The target is acyl carrier protein from Persephonella marina.

Target sequence: MEERIKEIIADQLGIDVEQIKPESKFVDDLGADSLDVVELIMAFEEEFDVEIPDEDAEKIQTVGDVINYIKEKKGE

Starting minibinder: SPYQDRIVRIARRALDRILEEVGADSPEGREVRRYFDAILAVPEGREDDAFRALMDFLRAVRAVRRARAAQ

Here is the predicted structure of the unmutated complex.
């Protein structure tokens, strides 16, 4: 799960997967803009078959936030 | 504009996927299509309005999926 999340981020943002840490902030650290974040949320919803509504997406700032969110939704 | 073009591409992908799930001719499919059309109606250069229309569209898509999952 975690490795797949990092692969998606790396592919979407065009960065090296090795640069991605749980504390990495999508915007501040990984260079995502607002549309990059929208696309990332969509990619996670599709890959993991989960819904990430706006109020939950607003709380997601780091890679670790995404990992934890998806684990909670999938019961992992 | 390149920004609005990108918004349309994002929305088109989500539209195609949700229409496969619910059917383009379903009431749900027609409703999300209306939101997609609103994105296309935003005048060139009105990028904040286009982003807002995108978020409204994606919210409609999620609502349709949530309703479908409850059946």
């Amino acid at each position: 799960m975690e490795e797949r999340i990092k692969e998606i981020i790396a592919d979407q943002l065009g960065i090296d997967v090795e640069q991605i840490k749980p504390e990495s902030k999508f915007v501040d650290d990984l260079g995502a803009d607002s549309l990059d974040v929208v696309e990332l949320i969509m990619a996670f919803e599709e890959e993991f078959d989960v819904e990430i509504p706006d109020e939950d997406a607003e709380k997601i700032q780091t890679v670790g936030d995404v990992i934890n969110y998806i684990k909670e939704k999938k019961g992992e | 504009s390149p920004y609005q073009d990108r918004i349309v591409r994002i929305a088109r992908r989500a539209l195609d996927r949700i229409l496969e799930e619910v059917g383009a001719d379903s009431p749900e499919g027609r409703e999300v299509r209306r939101y997609f059309d609103a994105i296309l109606a935003v005048p060139e250069g009105r990028e904040d309005d286009a982003f807002r229309a995108l978020m409204d569209f994606l919210r409609a898509v999620r609502a349709v999926r949530r309703a479908r999952a409850a059946q």

The structures and binding changes described here were all computed, not measured.

The first step was Tyr3Arg, and predicted binding stayed about where it was. Tyr3, in the binder's first helix, lay against the target's Leu35. Arginine kept that contact, plausibly through its long aliphatic stem, and added a hydrogen bond to target Ser34. The extra bond brought no clear benefit, so the starting design remained the template, the best design so far and the basis for the next replacement.

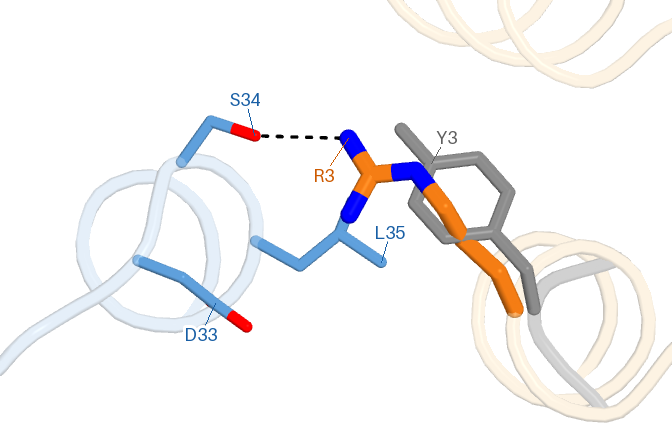
Tyr3Arg near target Asp33, Ser34 and Leu35, with the old side chain in gray, the new one in orange and target residues in blue. Each close-up shows one of several predicted models, with close polar atoms joined by dashes; the description keeps to bonds found in a majority of the models.

Adding Arg62Ile to the binder was predicted to make binding far weaker. From helix 3, Arg62 had formed salt bridges with target Glu45 and Asp54, rested against Glu51 and hydrogen-bonded to the backbone of Ile52. Short, nonpolar isoleucine can supply none of those polar interactions, which probably explains why the variant could not be placed reliably on the target. Arg62 stayed.

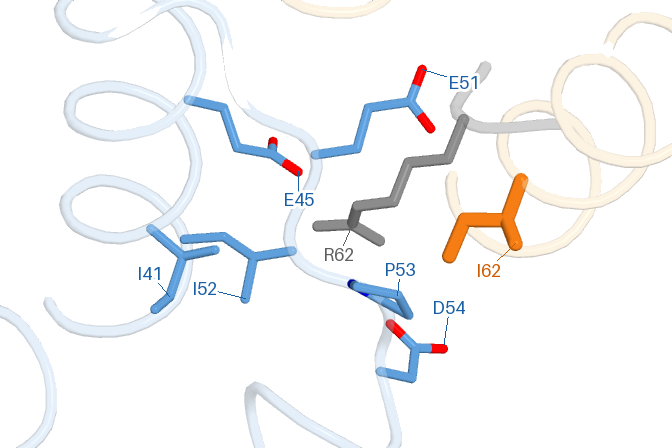
Arg62Ile among target Glu45, Glu51, Ile52 and Asp54.

With Ile7Phe, the modelled binder held the target much less firmly. Ile7, in helix 1, had been one of several side chains gathered around target Leu35. Phenylalanine is also hydrophobic, but its rigid ring may have been too large for that space. No dependable complex emerged to confirm this, and the replacement was dropped.

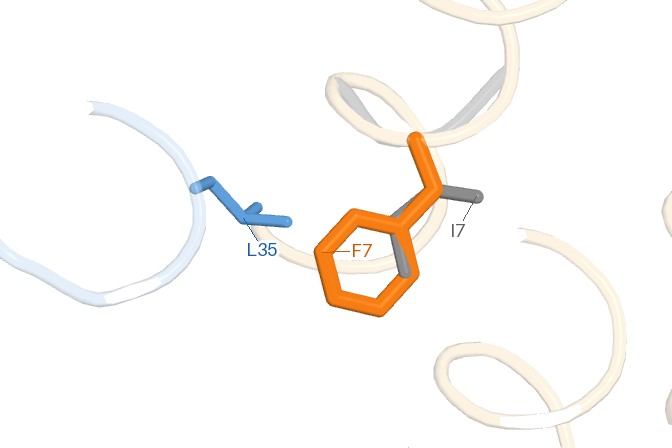
Ile7Phe beside target Leu35, with the variant superimposed on the template's pose.

Following Ile10Arg, the complex showed severely impaired binding in the prediction. Ile10, a turn further along helix 1, had touched target Leu35, Glu39 and Met42. Arginine might look like a partner for Glu39, but it would also bring a charge between two hydrophobic side chains, a likely cost. The variant's binding mode was uncertain, and the template kept its isoleucine.

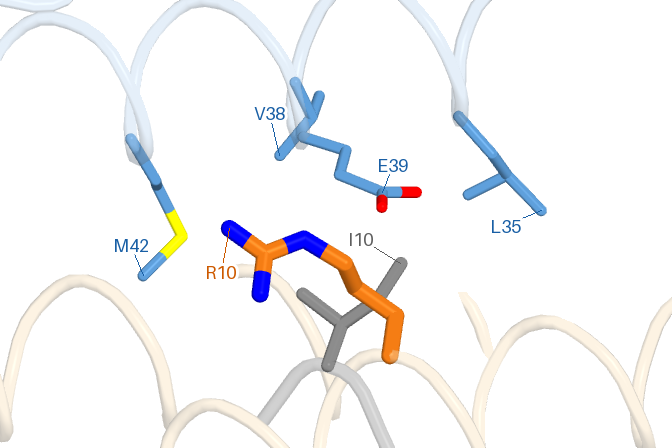
Ile10Arg with target Leu35, Val38, Glu39 and Met42.

On the next prediction, Ile10Lys/Arg66Gln made binding far weaker. Lysine again put a charge where isoleucine had met target Leu35 and Met42, while glutamine removed the helix 3 charge that had paired with target Glu51. There was no trustworthy arrangement to inspect. The previous step made position 10 a reasonable suspect, but the two effects could not be separated, and neither replacement was kept.

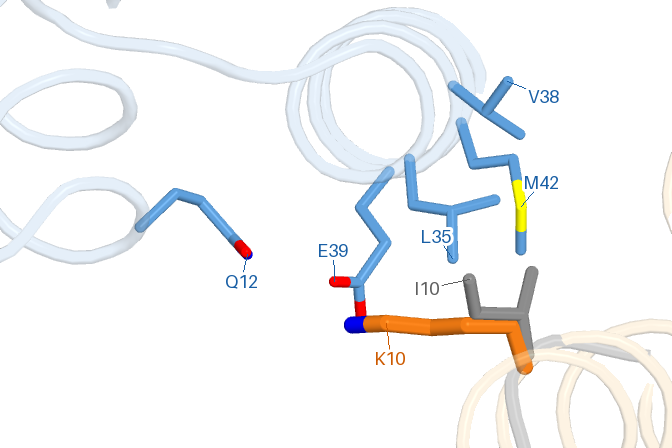
Ile10Lys near target Leu35, Glu39 and Met42, with the variant overlaid on the template's pose.

For Arg6His/Ile7Tyr, computed binding went down sharply. Binder Arg6, in helix 1, had made salt bridges to target Asp33, Asp36 and Glu39 while leaning on Leu35. Histidine is shorter and mostly neutral, a poor substitute beside those acids, and tyrosine put another ring where Ile7 had met Leu35. Either could account for the lack of a well-defined complex. The template was unchanged.

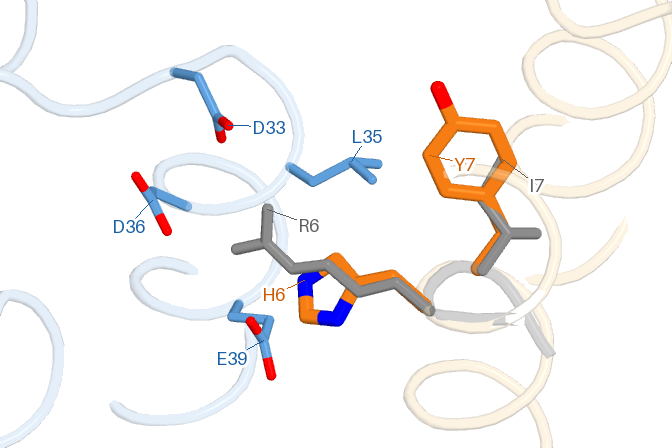
Arg6His/Ile7Tyr placed on the template's pose, alongside target Asp33, Leu35, Asp36 and Glu39.

Putting Ala14Ile/Arg62Asn into the binder was expected to weaken binding greatly. Ala14, in helix 1, had only grazed target Met42, and with no reliable placement it was unclear whether isoleucine could enlarge that contact. Asparagine can form hydrogen bonds, but lacks the charge and length that had let Arg62 span target Glu45 and Asp54. That loss probably contributed, and both replacements were discarded.

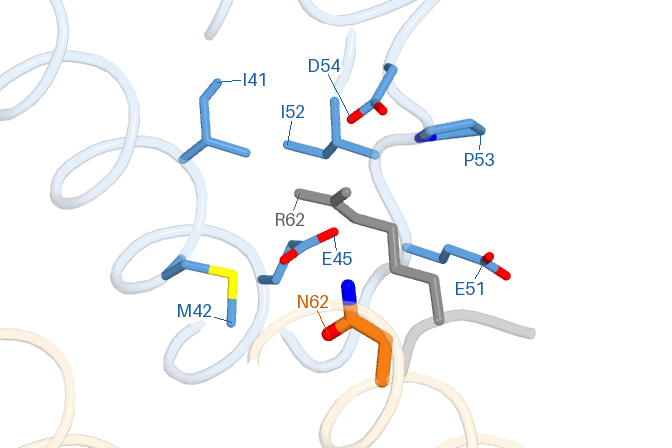
Arg62Asn with target Glu45, Glu51, Ile52 and Asp54 around it.

With Leu58Ile, the binder was predicted to hold the target more firmly. This helix 3 position sat against target Met42 both before and after, while elsewhere binder Arg6 lost its salt bridge to target Glu39. Those contacts do not explain the gain, although isoleucine branches closer to the backbone and may have fitted the methionine better. This variant became the template.

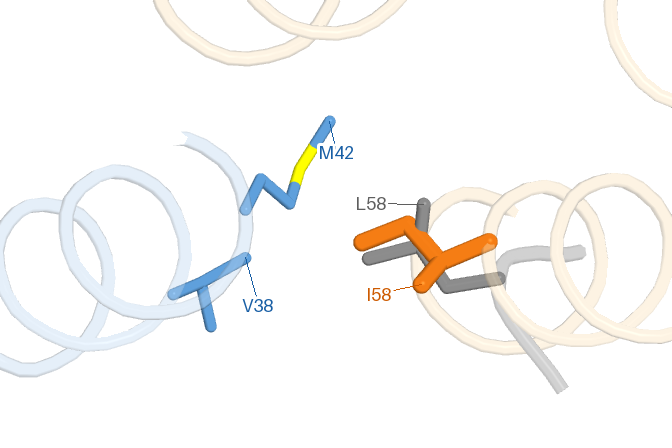
Leu58Ile next to target Val38 and Met42.

Following Tyr3Gln/Arg62His, modelled binding was impaired. Glutamine preserved the contact with target Leu35. Histidine still touched target Glu51 and Pro53, but offered a hydrogen bond to Glu45 in place of arginine's salt bridges and its bond to the Ile52 backbone. Binder Ile58 also lost contact with target Met42. These losses apparently outweighed the return of two contacts, binder Arg6 with target Glu39 and binder Phe51 with target Ser34. The pair was not carried forward.

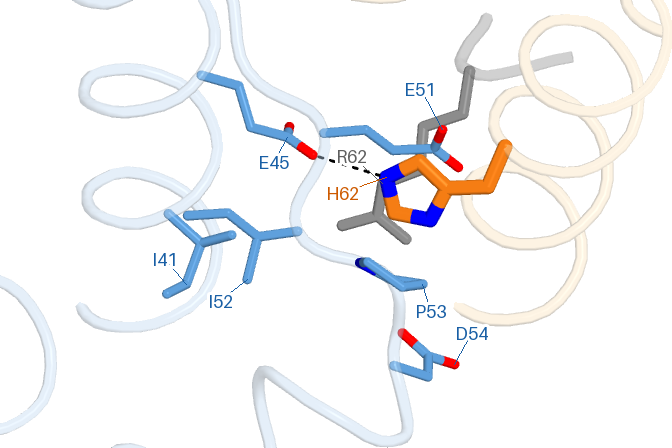
Arg62His beside target Glu45, Glu51, Ile52, Pro53 and Asp54.

According to the prediction, Ile10Leu/Arg17Asn made binding much weaker. Leucine still reached target Glu39 and Met42 but no longer Leu35, so even an isomer did not reproduce isoleucine's contacts here. Further along helix 1, Arg17 had lain against target Glu46 and formed a salt bridge with it, whereas asparagine made only a hydrogen bond. Either loss could have mattered, and the template stood.

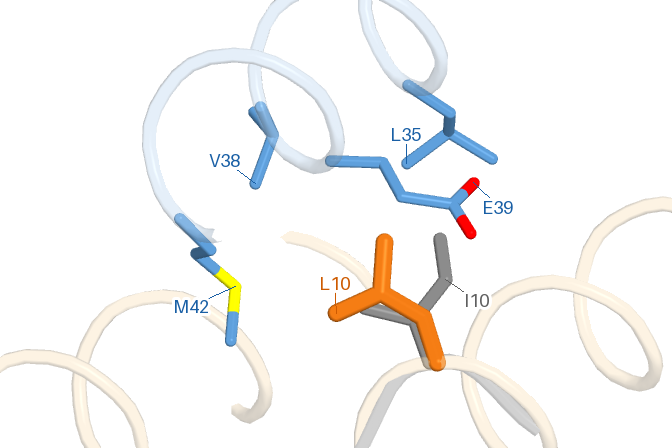
Ile10Leu among target Leu35, Val38, Glu39 and Met42.

Next came Ile10His/Ile58Tyr, and predicted binding fell steeply. Both isoleucines had contacted target Met42, one from each interface helix, and Ile10 had also met Leu35 and Glu39. Two rings bearing polar groups may have been hard to accommodate on that largely hydrophobic patch, though the complex was too uncertain to show how. Both isoleucines were retained.

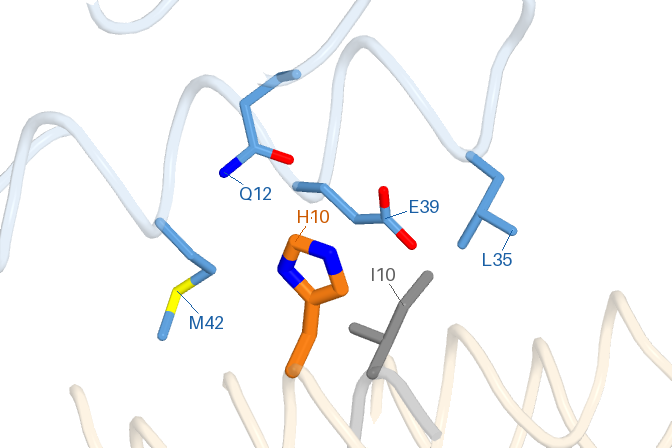
Ile10His with target Gln12, Leu35, Glu39 and Met42.

Adding Ile58Leu/Arg62Gln was predicted to loosen binding. The restored leucine still touched target Met42. Glutamine hydrogen-bonded to target Glu45 and the Ile52 backbone, but the salt bridges to Glu45 and Asp54 were gone. Binder Arg6 and Phe51 regained their contacts with target Glu39 and Ser34, respectively. Because this step also undid an earlier gain, the missing charge could not take all the blame. The template kept Ile58 and Arg62.

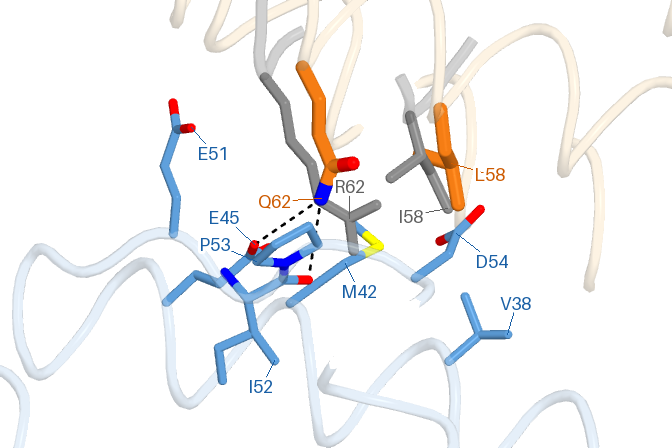
Ile58Leu/Arg62Gln near target Met42, Glu45, Ile52 and Asp54.

With Arg6Lys/Arg9Gln, the binder gripped the target more firmly in the model. Lysine kept the positive charge, the salt bridges to target Asp33 and Asp36, and the contact with Leu35. Position 9, also in helix 1, had no consistent target contact in either form. Target Met42 now met binder Ala14 instead of Ile10, and binder Arg65 came to rest against target Glu46, suggesting a subtly better seating. Neither replacement was tested alone, and both entered the template.

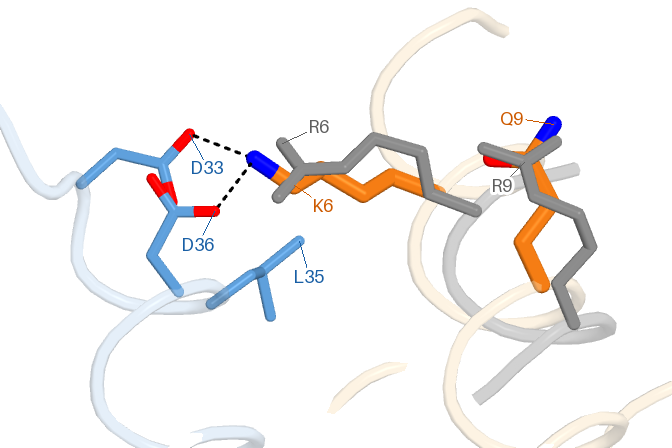
Arg6Lys/Arg9Gln with target Asp33, Leu35 and Asp36.

Following Ile7Val/Val64Ile, the complex showed essentially unchanged computed binding. Valine, smaller than isoleucine but similarly branched, maintained the contact with target Leu35. That fitted the idea that bulk had been the trouble with aromatic residues at position 7. Position 64, in helix 3, did not engage the target steadily before or after. With no clear gain, the template stayed as it was.

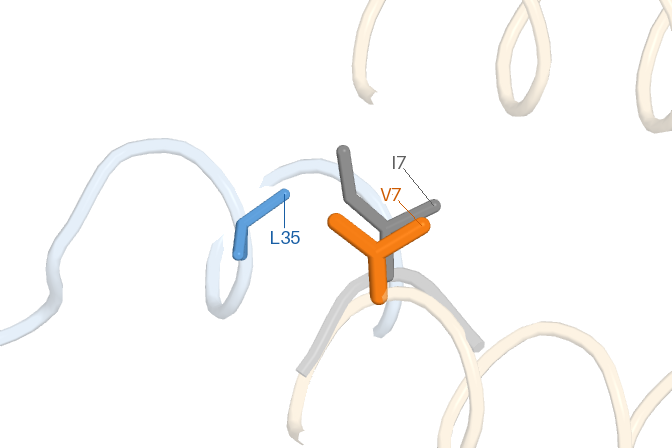
Ile7Val beside target Leu35.

On the next prediction, Gln4Glu/Val61Ile made binding stronger. Neither position 4 in helix 1 nor position 61 in helix 3 made lasting contact with the target, before or after, so the contacts leave this result unexplained. Glutamate near a helix's N-terminus can stabilize it, and a larger aliphatic residue can improve internal packing, but both ideas are conjecture here. The two replacements were carried forward together.

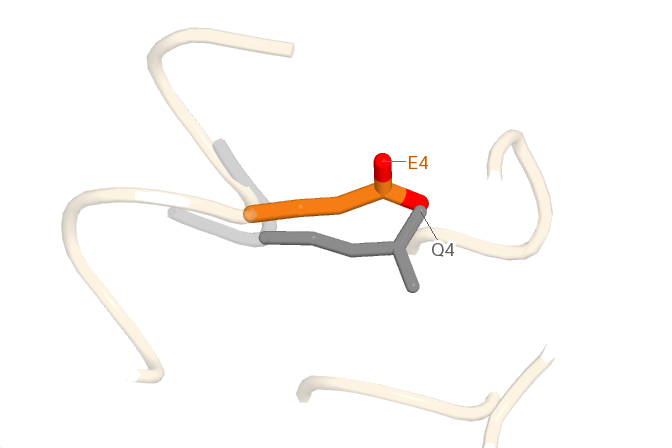
Gln4Glu on the binder, with no target residue near enough to be shown.

For Arg17Leu/Arg59Tyr, modelled binding dropped a long way. Leucine merely brushed target Glu46, where Arg17 had formed a salt bridge. In helix 3, tyrosine lay against target Asp54 and hydrogen-bonded to it, replacing the salt bridge from Arg59. Binder Arg62 also lost its contact with target Glu51. Removing two positive charges from an interface with so many acidic partners was the likely problem, and both arginines stayed.

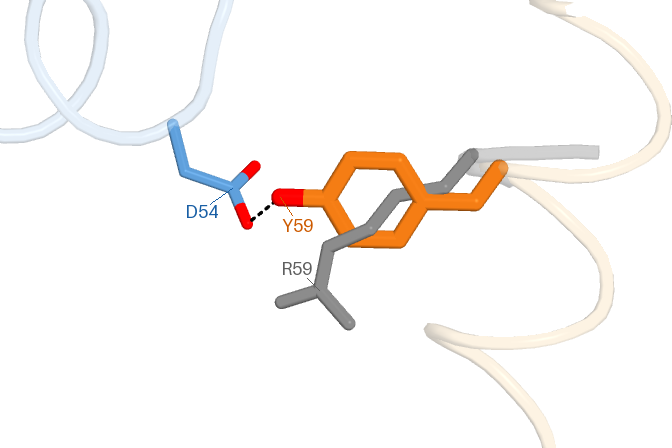
Arg59Tyr next to target Asp54.

Introducing Arg13His was expected to make binding weaker. Arg13 had reached from helix 1 to form a salt bridge with target Glu39, which the shorter, largely uncharged histidine hardly contacted. As a lone replacement, this gave fairly direct evidence that reach, charge or both mattered at this position. The template retained Arg13.

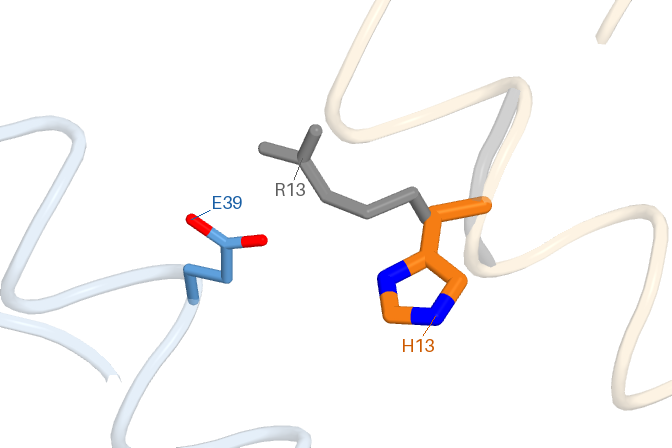
Arg13His beside target Glu39.

With Arg65Ile, the predicted hold on the target was far less firm. In the template, this helix 3 arginine lay along target Glu46 and formed a salt bridge with it, sharing that acid with binder Arg17. Isoleucine cannot pair with a carboxylate, which may be why no convincing bound arrangement was found. The replacement was left out.

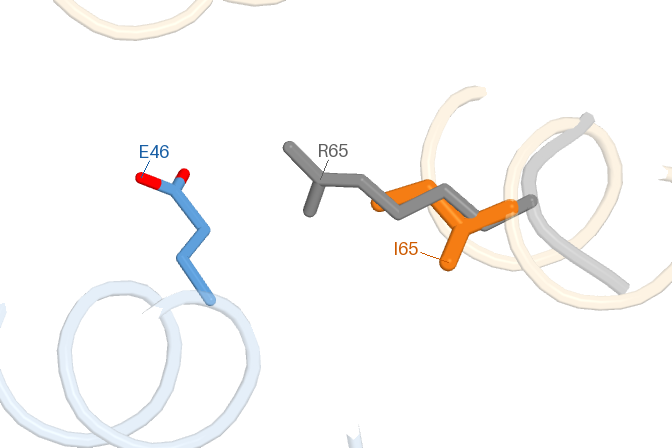
Arg65Ile near target Glu46, with the variant superimposed on the template's pose.

The best design overall therefore carried Gln4Glu/Arg6Lys/Arg9Gln/Leu58Ile/Val61Ile. Its predicted binding was far better than that of the starting minibinder, and its interface was modelled with confidence.

Final sequence: SPYEDKIVQIARRALDRILEEVGADSPEGREVRRYFDAILAVPEGREDDAFRALMDFIRAIRAVRRARAAQ

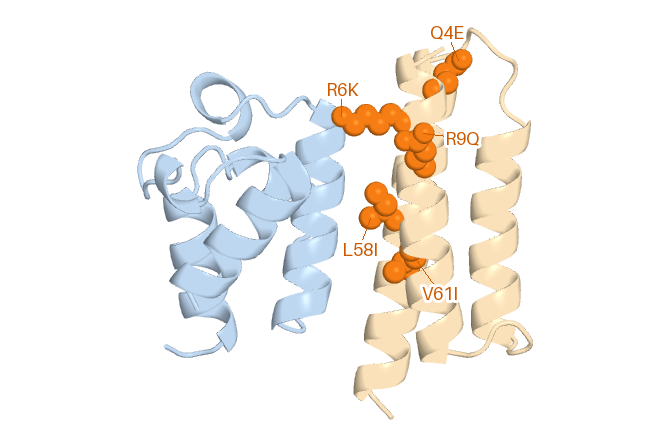
The whole final complex, with the target in pale blue, the binder in pale orange and side chains that differ from the start as orange spheres.

For this target, the predictions favored a binder that covers the hydrophobic patch of Leu35, Val38 and Met42 with closely fitting side chains. Binder Ile7 and Ile10 met target Leu35, binder Ala14 and Ile58 met Met42, and binder Phe51 and Met55, neither of them varied, covered Val38. Isoleucine was preferred to leucine at position 58, and every variant that replaced Ile10 fared far worse. Position 7 accepted valine, and position 3 tolerated arginine in place of tyrosine.

Around that patch, the predictions favored long, positively charged side chains facing the target's acids. Binder Lys6 paired with target Asp33 and Asp36, and the binder's arginines served the others: Arg13 for Glu39, Arg17 and Arg65 for Glu46, Arg59 for Asp54, Arg62 for Glu45 and Asp54, and Arg66 for Glu51. Single replacements supported the importance of Arg13, Arg62 and Arg65, while evidence for the rest came only from pairs. The modelled gains came from steps that combined or used conservative interface swaps and changes outside the contacts. On these predictions, the things to avoid are aromatic rings at position 7, charge at position 10, and trading a salt bridge for a neutral side chain, even one that can still hydrogen-bond.